Target, UPF0235 protein HA274_00240 from the TACK group: MNLVETKDGTIMEVFVKPNQQQFKVALEGEEIVVFSTEEPAKNKANKEIIKELSRLFKTQVELASGATSREKKLAVKGLNKAETERIIRESGR

Starting nanobody, numbered sequentially along the chain: QVQLQESGGGLEQPGGSLRLSCATSGVTLNSYFLGWYRQAPGKQRELVATFIGIVIADYADFVEGRFTISRDNAKNTVYLQMNGLRPEDTAVYYCHAEPVYSPDEGDPEYWGQGTQVTVSS

The predicted pose of the binder on its target:
């Protein structure tokens, strides 16, 4: 699981699967996979991902890199690595 | 308290340009989805452009590269530069703000009063 703790929170690396029936977060092996319901070509997936992950973590999530890529880095503000990992594992169930 | 005030609308000729401004208060510009919607008579309000991150903007397909959203954090202002105006761009343009995260579990949205853009045919 690719998590890097920073001064202001935790950065997570994710892979995005677009055009899914429901939004969810899961682990596929060691990779954090975000299932987005939106089309990739119109940045609608990015807004959904930021909004839904902010709700999941109950804090602001920012897109740090990968706006046009399925491989993205997302900053979870105010959570440490262990808290972030726990929430990801619980959401995959 | 979130407040949004649009300005810069008016009458233009086809092919002309306008710059819309949205003065914001009670908004931390990096913590909100900030953007522009429009509503033509008899039509539903539709997205024109929105920030979805600090530097990432999303545009409706009909914009076709003619409009550019920008912001000035020091002035708490969001802009829409509109070039190549067409009669079908005639509408009331609204500034819109939505927090990236709200602890109230709702989806609060904030709207300005709108500014009229009219493009003659």
């Amino acid at each position: 699981m690719n998590l890097v703790e920073t001064k202001d929170g935790t950065i997570m690396e994710v892979f995005v699967k677009p055009n899914q029936q429901q939004f969810k977060v899961a682990l596929e092996g060691e990779e954090i996979v975000v299932f987005s319901t939106e089309e990739p070509a119109k940045n609608k997936a990015n807004k959904e991902i930021i909004k839904e992950l902010s709700r999941l973590f109950k804090t602001q999530v920012e897109l740090a890199s990968g706006a046009t890529s399925r491989e993205k880095k997302l900053a979870v503000k105010g959570l440490n690595k262990a808290e972030t990992e726990r929430i990801i594992r619980e959401s995959g169930r | 308290q979130v407040q949004l005030q649009e300005s810069g609308g008016g009458l233009e000729q086809p092919g002309g340009s306008l710059r819309l401004s949205c003065a914001t208060s009670g908004v931390t510009l990096n913590s909100y989805f900030l953007g522009w919607y429009r509503q033509a008579p008899g039509k539903q309000r539709e997205l024109v452009a929105t920030f979805i991150g600090i530097v990432i903007a999303d545009y409706a397909d009909f914009v076709e590269g003619r409009f550019t959203i920008s912001r000035d954090n020091a002035k708490n202002t969001v802009y829409l530069q509109m070039n190549g105006l067409r009669p079908e761009d005639t509408a009331v343009y609204y500034c819109h703000a939505e927090p990236v995260y709200s602890p109230d579990e709702g989806d609060p949205e904030y709207w300005g009063q709108g500014t009229q853009v009219t493009v003659s045919s």

All structures and outcomes here were computed rather than measured, with each effect judged by comparing predicted interfaces.

The first candidate, V100L+Y101F+D107G, ranked worse than the starting design, which remained the template. In the template's CDR3, V100 rested against target Q60, Y101 lay across target S54, R55, K58 and T59, and D107 formed salt bridges with target K51 and R55. The mutant could not be placed reliably. Losing an acid beside such a basic surface could have hurt, but no mutation was isolated.

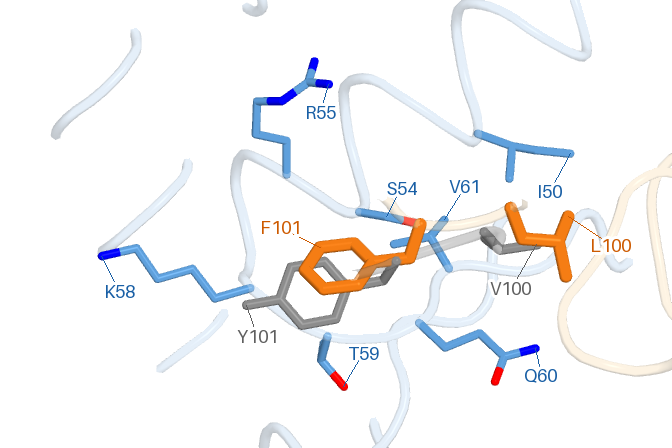
Y101F and V100L near target S54, R55, K58, T59 and Q60, with old side chains gray, new ones orange and target residues blue. These views use one predicted model apiece and draw its polar contacts as dashes; the text counts only contacts that most of the models share.

F33Y ranked far worse. The CDR1 phenylalanine sat against I50 and the lysines K47 and K51 on a target helix, whereas the tyrosine version had no dependable binding mode. The added hydroxyl probably lacked room or a polar partner among those largely hydrocarbon side chains.

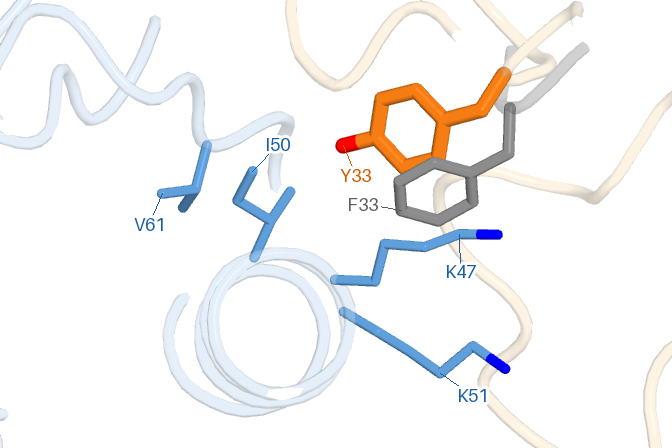
F33Y beside target K47, I50 and K51.

F33V+D58L+Y101I also ranked far worse, leaving the complex uncertain. It replaced the rings at two contact patches with smaller, branched side chains and removed a CDR2 acid that touched target N43. Any of these could have contributed.

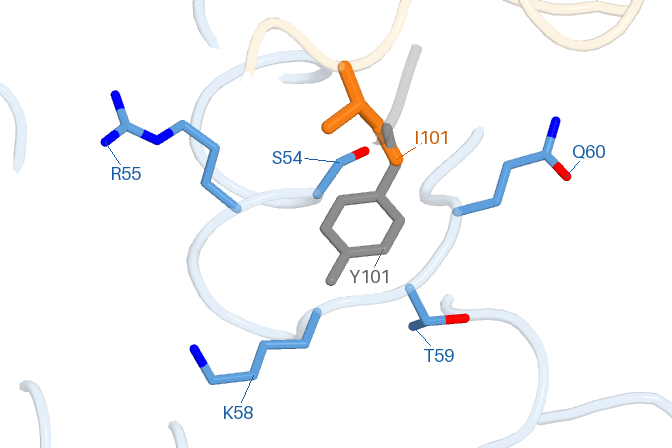
Y101I with target S54, R55, K58, T59 and Q60.

I54A ranked better and became the template. This CDR2 isoleucine had only grazed target E62, and alanine made no consistent contact. The contacts do not explain the gain, though a bulky hydrophobic group may have offered little beside a glutamate.

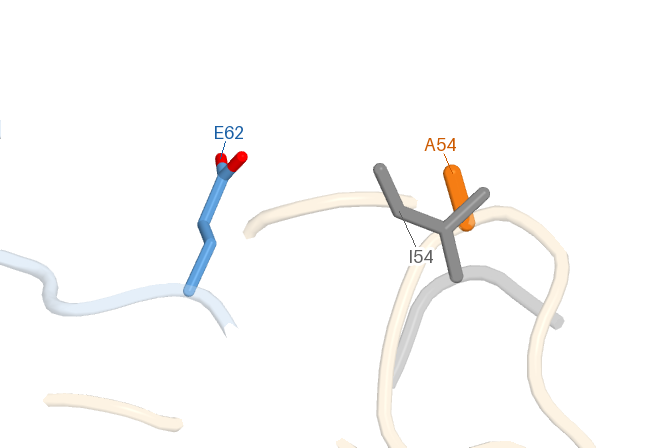
I54A next to target E62.

With S31T+I52F, the ranking got worse. In CDR1, the hydrogen bond from S31 to target Q60 faded to a light touch. In CDR2, F52 kept isoleucine's contacts with target N43 and N46 and added I50 and L63. Nanobody L47 and I56 picked up target N43 and A64, respectively, but framework D61 lost its salt bridge to target K42. The extra contacts apparently did not make up for the lost polar ones.

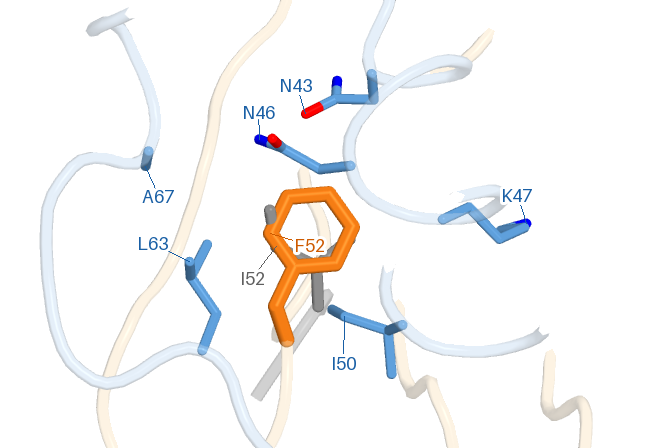
I52F among target N43, N46, I50 and L63.

N30A+F33W ranked far worse and yielded no trustworthy arrangement. Nanobody N30 had hydrogen-bonded to target Q60 through the backbone, an interaction alanine could in principle keep. That makes the bulky tryptophan against target K47, I50 and K51 the likelier cause, though it was not tested alone.

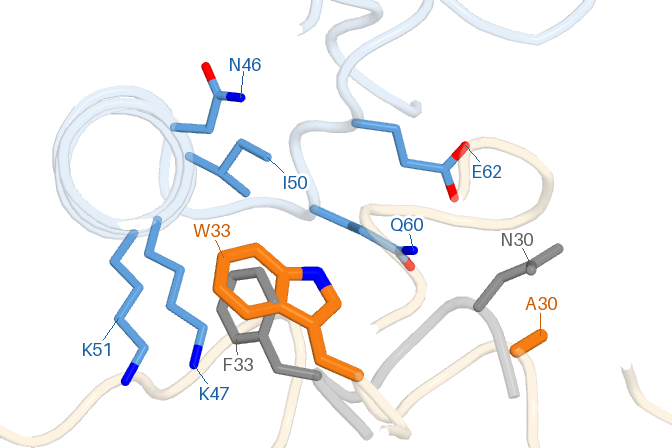
F33W and N30A with target K47, I50, K51 and Q60.

Trimming CDR2 with I56A gave a worse ranking. Isoleucine had leaned on target L63 and A67, while alanine only brushed A67. A methyl group seemed too short to cover the target's hydrophobic L63.

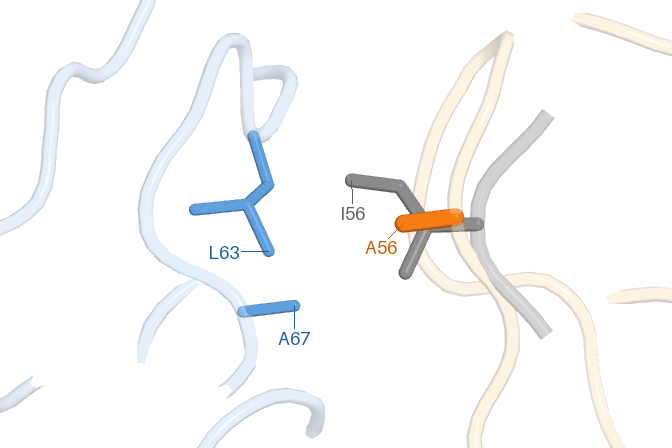
I56A near target L63 and A67.

The D58N+Y101H candidate ranked far worse, with no reliable placement. Nanobody D58 had lain against target K42 and N43, and asparagine removed its charge next to that lysine. Histidine offered a smaller, more polar ring to the target's S54, R55, K58 and T59. Their effects could not be separated.

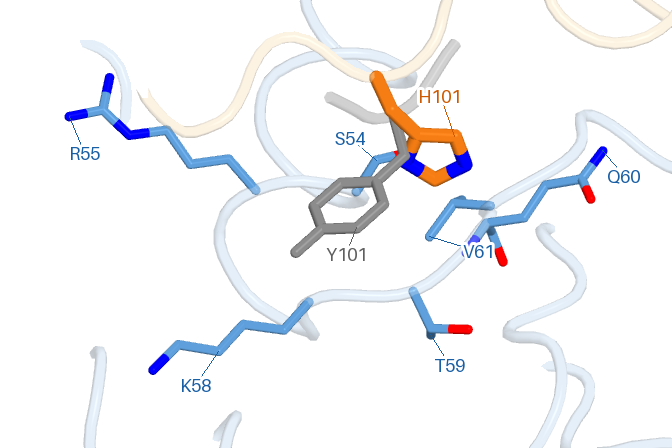
Y101H alongside target S54, R55, K58 and T59.

F33M ranked worse, although methionine reached the same target residues as phenylalanine: K47, I50 and K51. The contacts therefore gave no explanation. A flexible chain may simply have fitted less snugly than the ring.

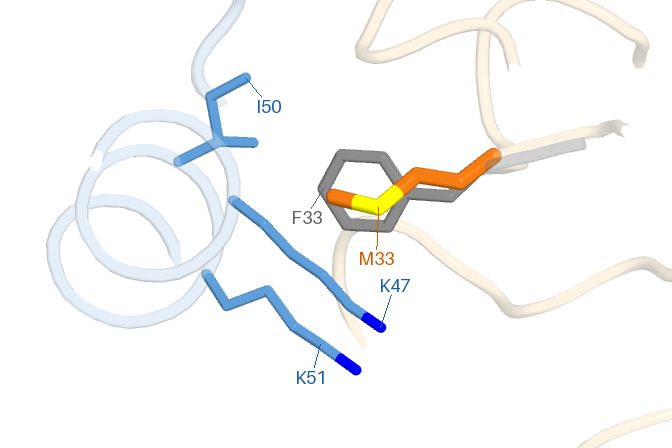
F33M against target K47, I50 and K51.

I52L+V100I ranked better and was carried forward. Residue 52 shifted from target N43 and N46 to N46, K47 and I50, while I100 kept valine's contact with target Q60. The gain came despite two lost salt bridges, nanobody D61 to target K42 and nanobody D107 to target R55. Leucine's reach to the hydrophobic I50 is a plausible reason, but I100 may have contributed too.

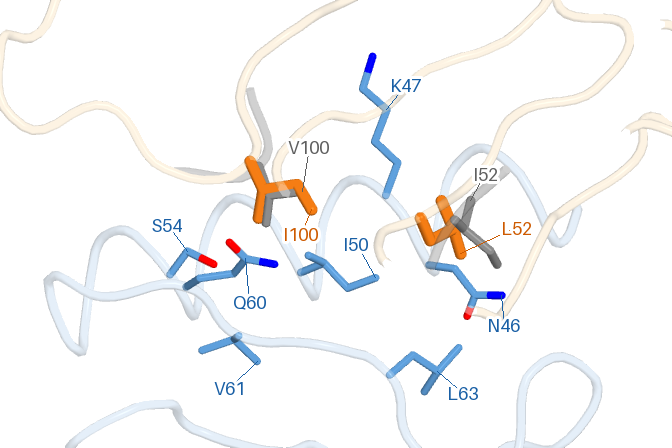
I52L and V100I with target N46, K47, I50 and Q60.

Y101L left the ranking about level, so the template kept tyrosine. Leucine held on to target S54, K58 and T59 but lost R55, which regained its salt bridge with nanobody D107. An aromatic ring thus appeared dispensable here, at least with a sizeable hydrophobic replacement.

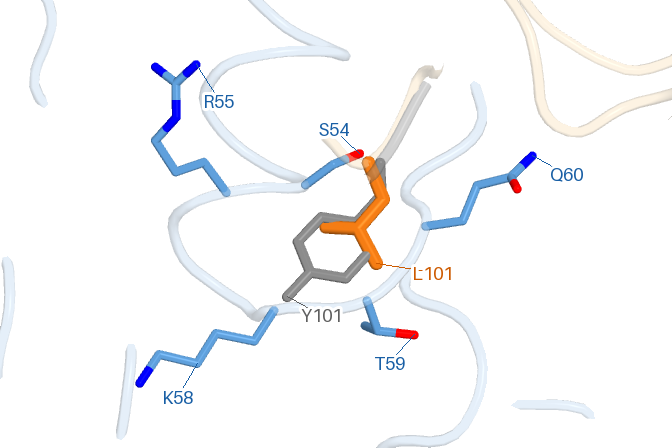
Y101L near target S54, R55, K58 and T59.

N30S+F33L ranked far worse. The backbone hydrogen bond from residue 30 to target Q60 gave way to faint contacts with Q60 and E62. L33 retained only target K47, losing I50 and K51, and nanobody D107 lost its salt bridge to K51. New hydrogen bonds, from framework Y37 to target K47 and between the backbones of nanobody L52 and target L63, evidently did not compensate.

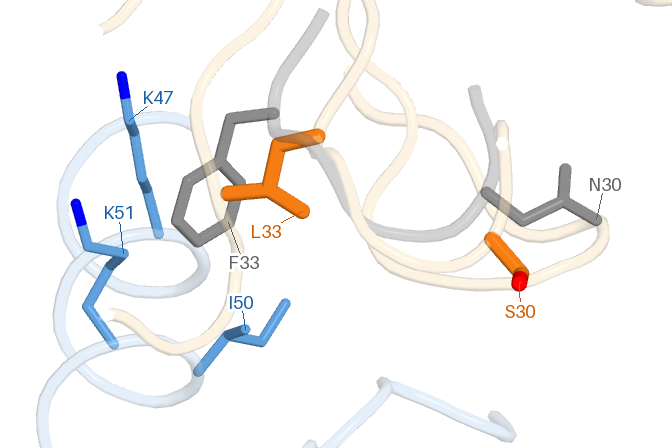
F33L and N30S, with target K47, I50 and K51 drawn.

For S31F+Y101N, the ranking was far worse as well. F31 could not reproduce serine's hydrogen bond to target Q60, and the small, polar N101 only skimmed target S54 and R55. Nanobody I100 also came away from Q60. Although nanobody T50, L52 and E98 gained contacts with target K47, L63 and K51, respectively, uncovering the target surface from S54 to Q60 probably mattered more.

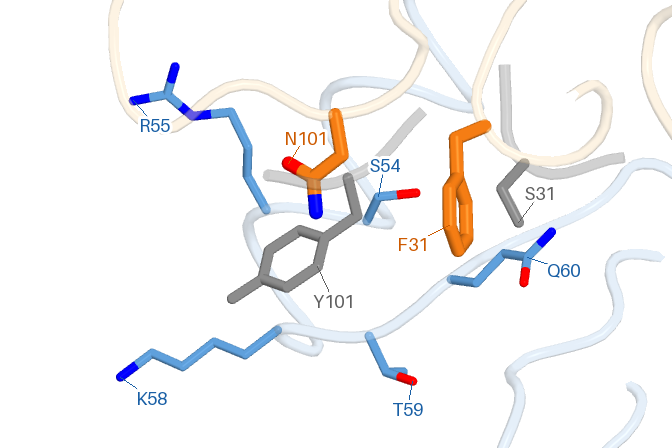
Y101N and S31F with target S54, R55, K58, T59 and Q60.

D58A+Y59H+Y101T ranked far worse and left the binding mode unresolved. Nanobody Y59 had made no consistent target contact. Suspicion therefore fell more on the loss of the acid beside target K42 and N43, and on the short threonine replacing Y101.

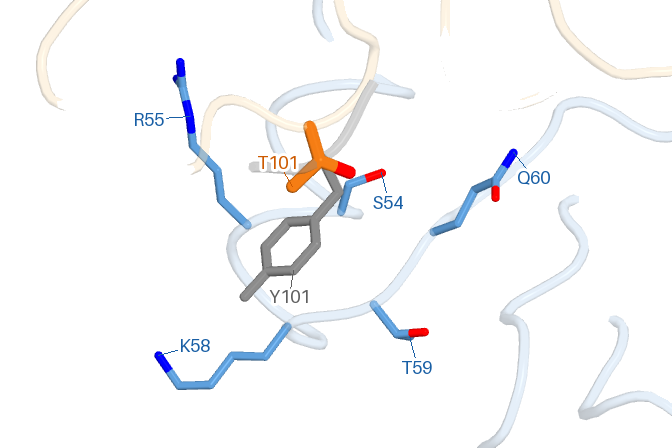
Y101T facing target S54, R55, K58 and T59.

F33L+D58E+E98D ranked better and became the next template. This time L33 touched both target K47 and I50. The longer E58 traded contacts with target K42 and N43 for a hydrogen bond to N46, and the shorter D98 in CDR3 kept both salt bridges to target K47 and K51. Nanobody L52 gained side-chain contact and a backbone-to-backbone hydrogen bond with target L63, and I100 reached target E62, although D107 again lost target K51.

Since F33L had fared so poorly alongside N30S, its value seemed to depend on the accompanying residues. None of the three mutations could be credited alone.

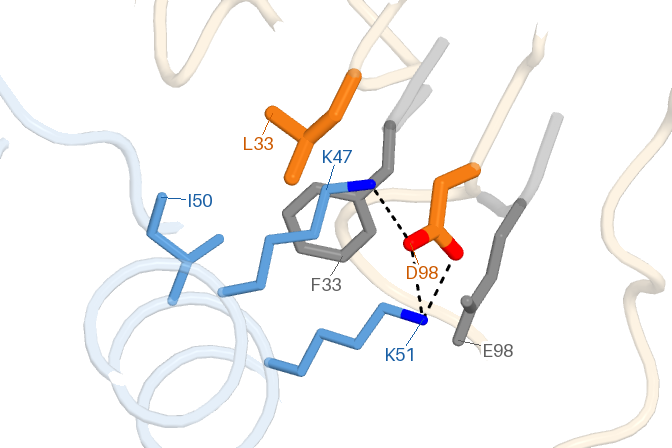
F33L and E98D beside target K47, I50 and K51.

S31E+I56V ranked better and was kept. E31 only brushed target Q60, where serine had formed a hydrogen bond, and V56 held target L63 and A64 but let go of A67. These losses do not explain the improvement. Extra negative charge may have suited the lysine-rich target, and valine, unlike alanine, still reached its L63.

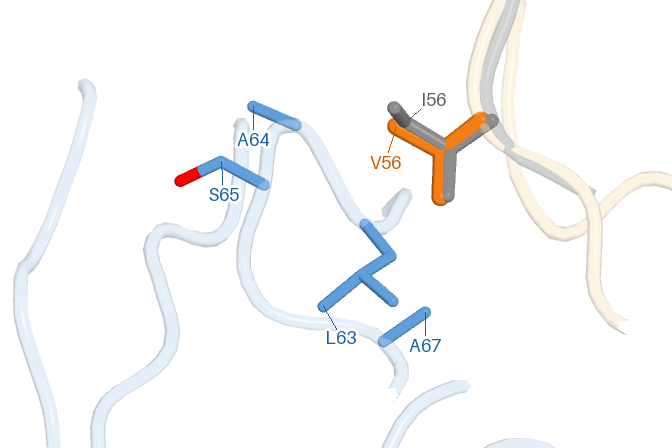
I56V with target L63, A64, S65 and A67.

N30S+P99L+E105G ranked about the same and was not adopted. S30 preserved the backbone hydrogen bond to target Q60, so serine there was not always disruptive. In CDR3, L99 grazed target K51 just as proline had. G105 lost glutamate's salt bridge to target R55, but nanobody D107 paired with both K51 and R55, suggesting that one acid could stand in for another.

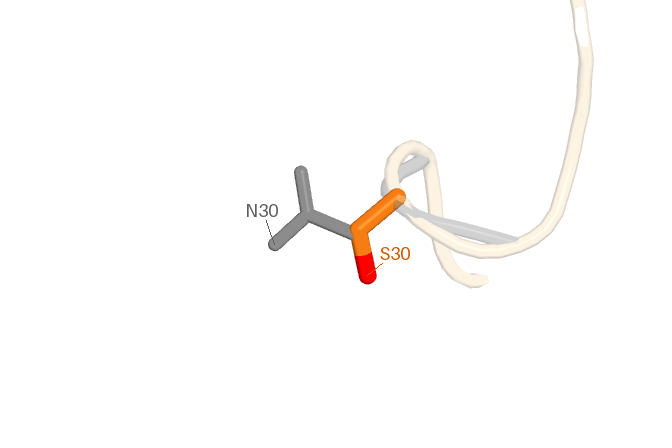
N30S, with no target residue close enough to draw.

T28I made no real difference to the ranking, and the template stayed. Neither threonine nor isoleucine at this CDR1 position touched the target consistently, which fits the flat result.

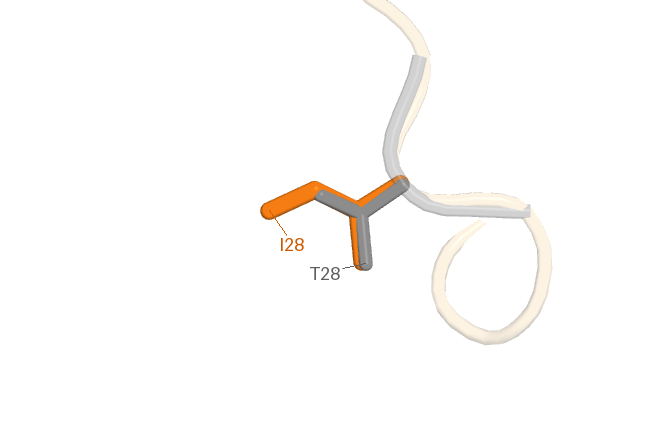
T28I, with no target residue near enough to show.

The best design overall combined S31E+F33L+I52L+I54A+I56V+D58E+E98D+V100I. It ranked far better than the start, and its interface was predicted with confidence.

Final nanobody: QVQLQESGGGLEQPGGSLRLSCATSGVTLNEYLLGWYRQAPGKQRELVATFLGAVVAEYADFVEGRFTISRDNAKNTVYLQMNGLRPEDTAVYYCHADPIYSPDEGDPEYWGQGTQVTVSS

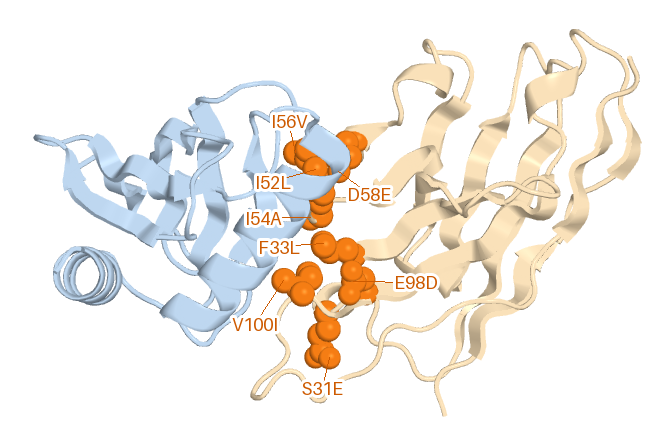
The whole final complex, with the target pale blue, the nanobody pale orange and side chains that differ from the start as orange spheres.

For this target, the predictions favored a hydrophobic center with acids around it. Nanobody L33 and L52 shared target I50, while L52 and V56 covered target L63, with L52 also bonding to that strand's backbone. Position 33 was sensitive: phenylalanine served early on, and leucine served in combination with E58 and D98. In CDR3, I100 lay against target Q60 and E62, and position 101 did best with tyrosine or leucine over target S54, K58 and T59.

On the polar side, the modelled interface favored an acid at nanobody position 98 for target K47 and K51, another at 105 or 107 for target R55, and E58 for a hydrogen bond to target N46. Nanobody N30 and the small A54 made backbone hydrogen bonds to target Q60 and E62, respectively. The framework took part too, with Y37 bonding to target K47 and L47 resting against target N43.

The predictions argued against tyrosine or methionine at nanobody position 33 and alanine at 56. With less certainty, because these came only in combinations, they also disfavored tryptophan or valine at 33, phenylalanine at 52, a small or more polar residue at 101, and removal of the acid at 58.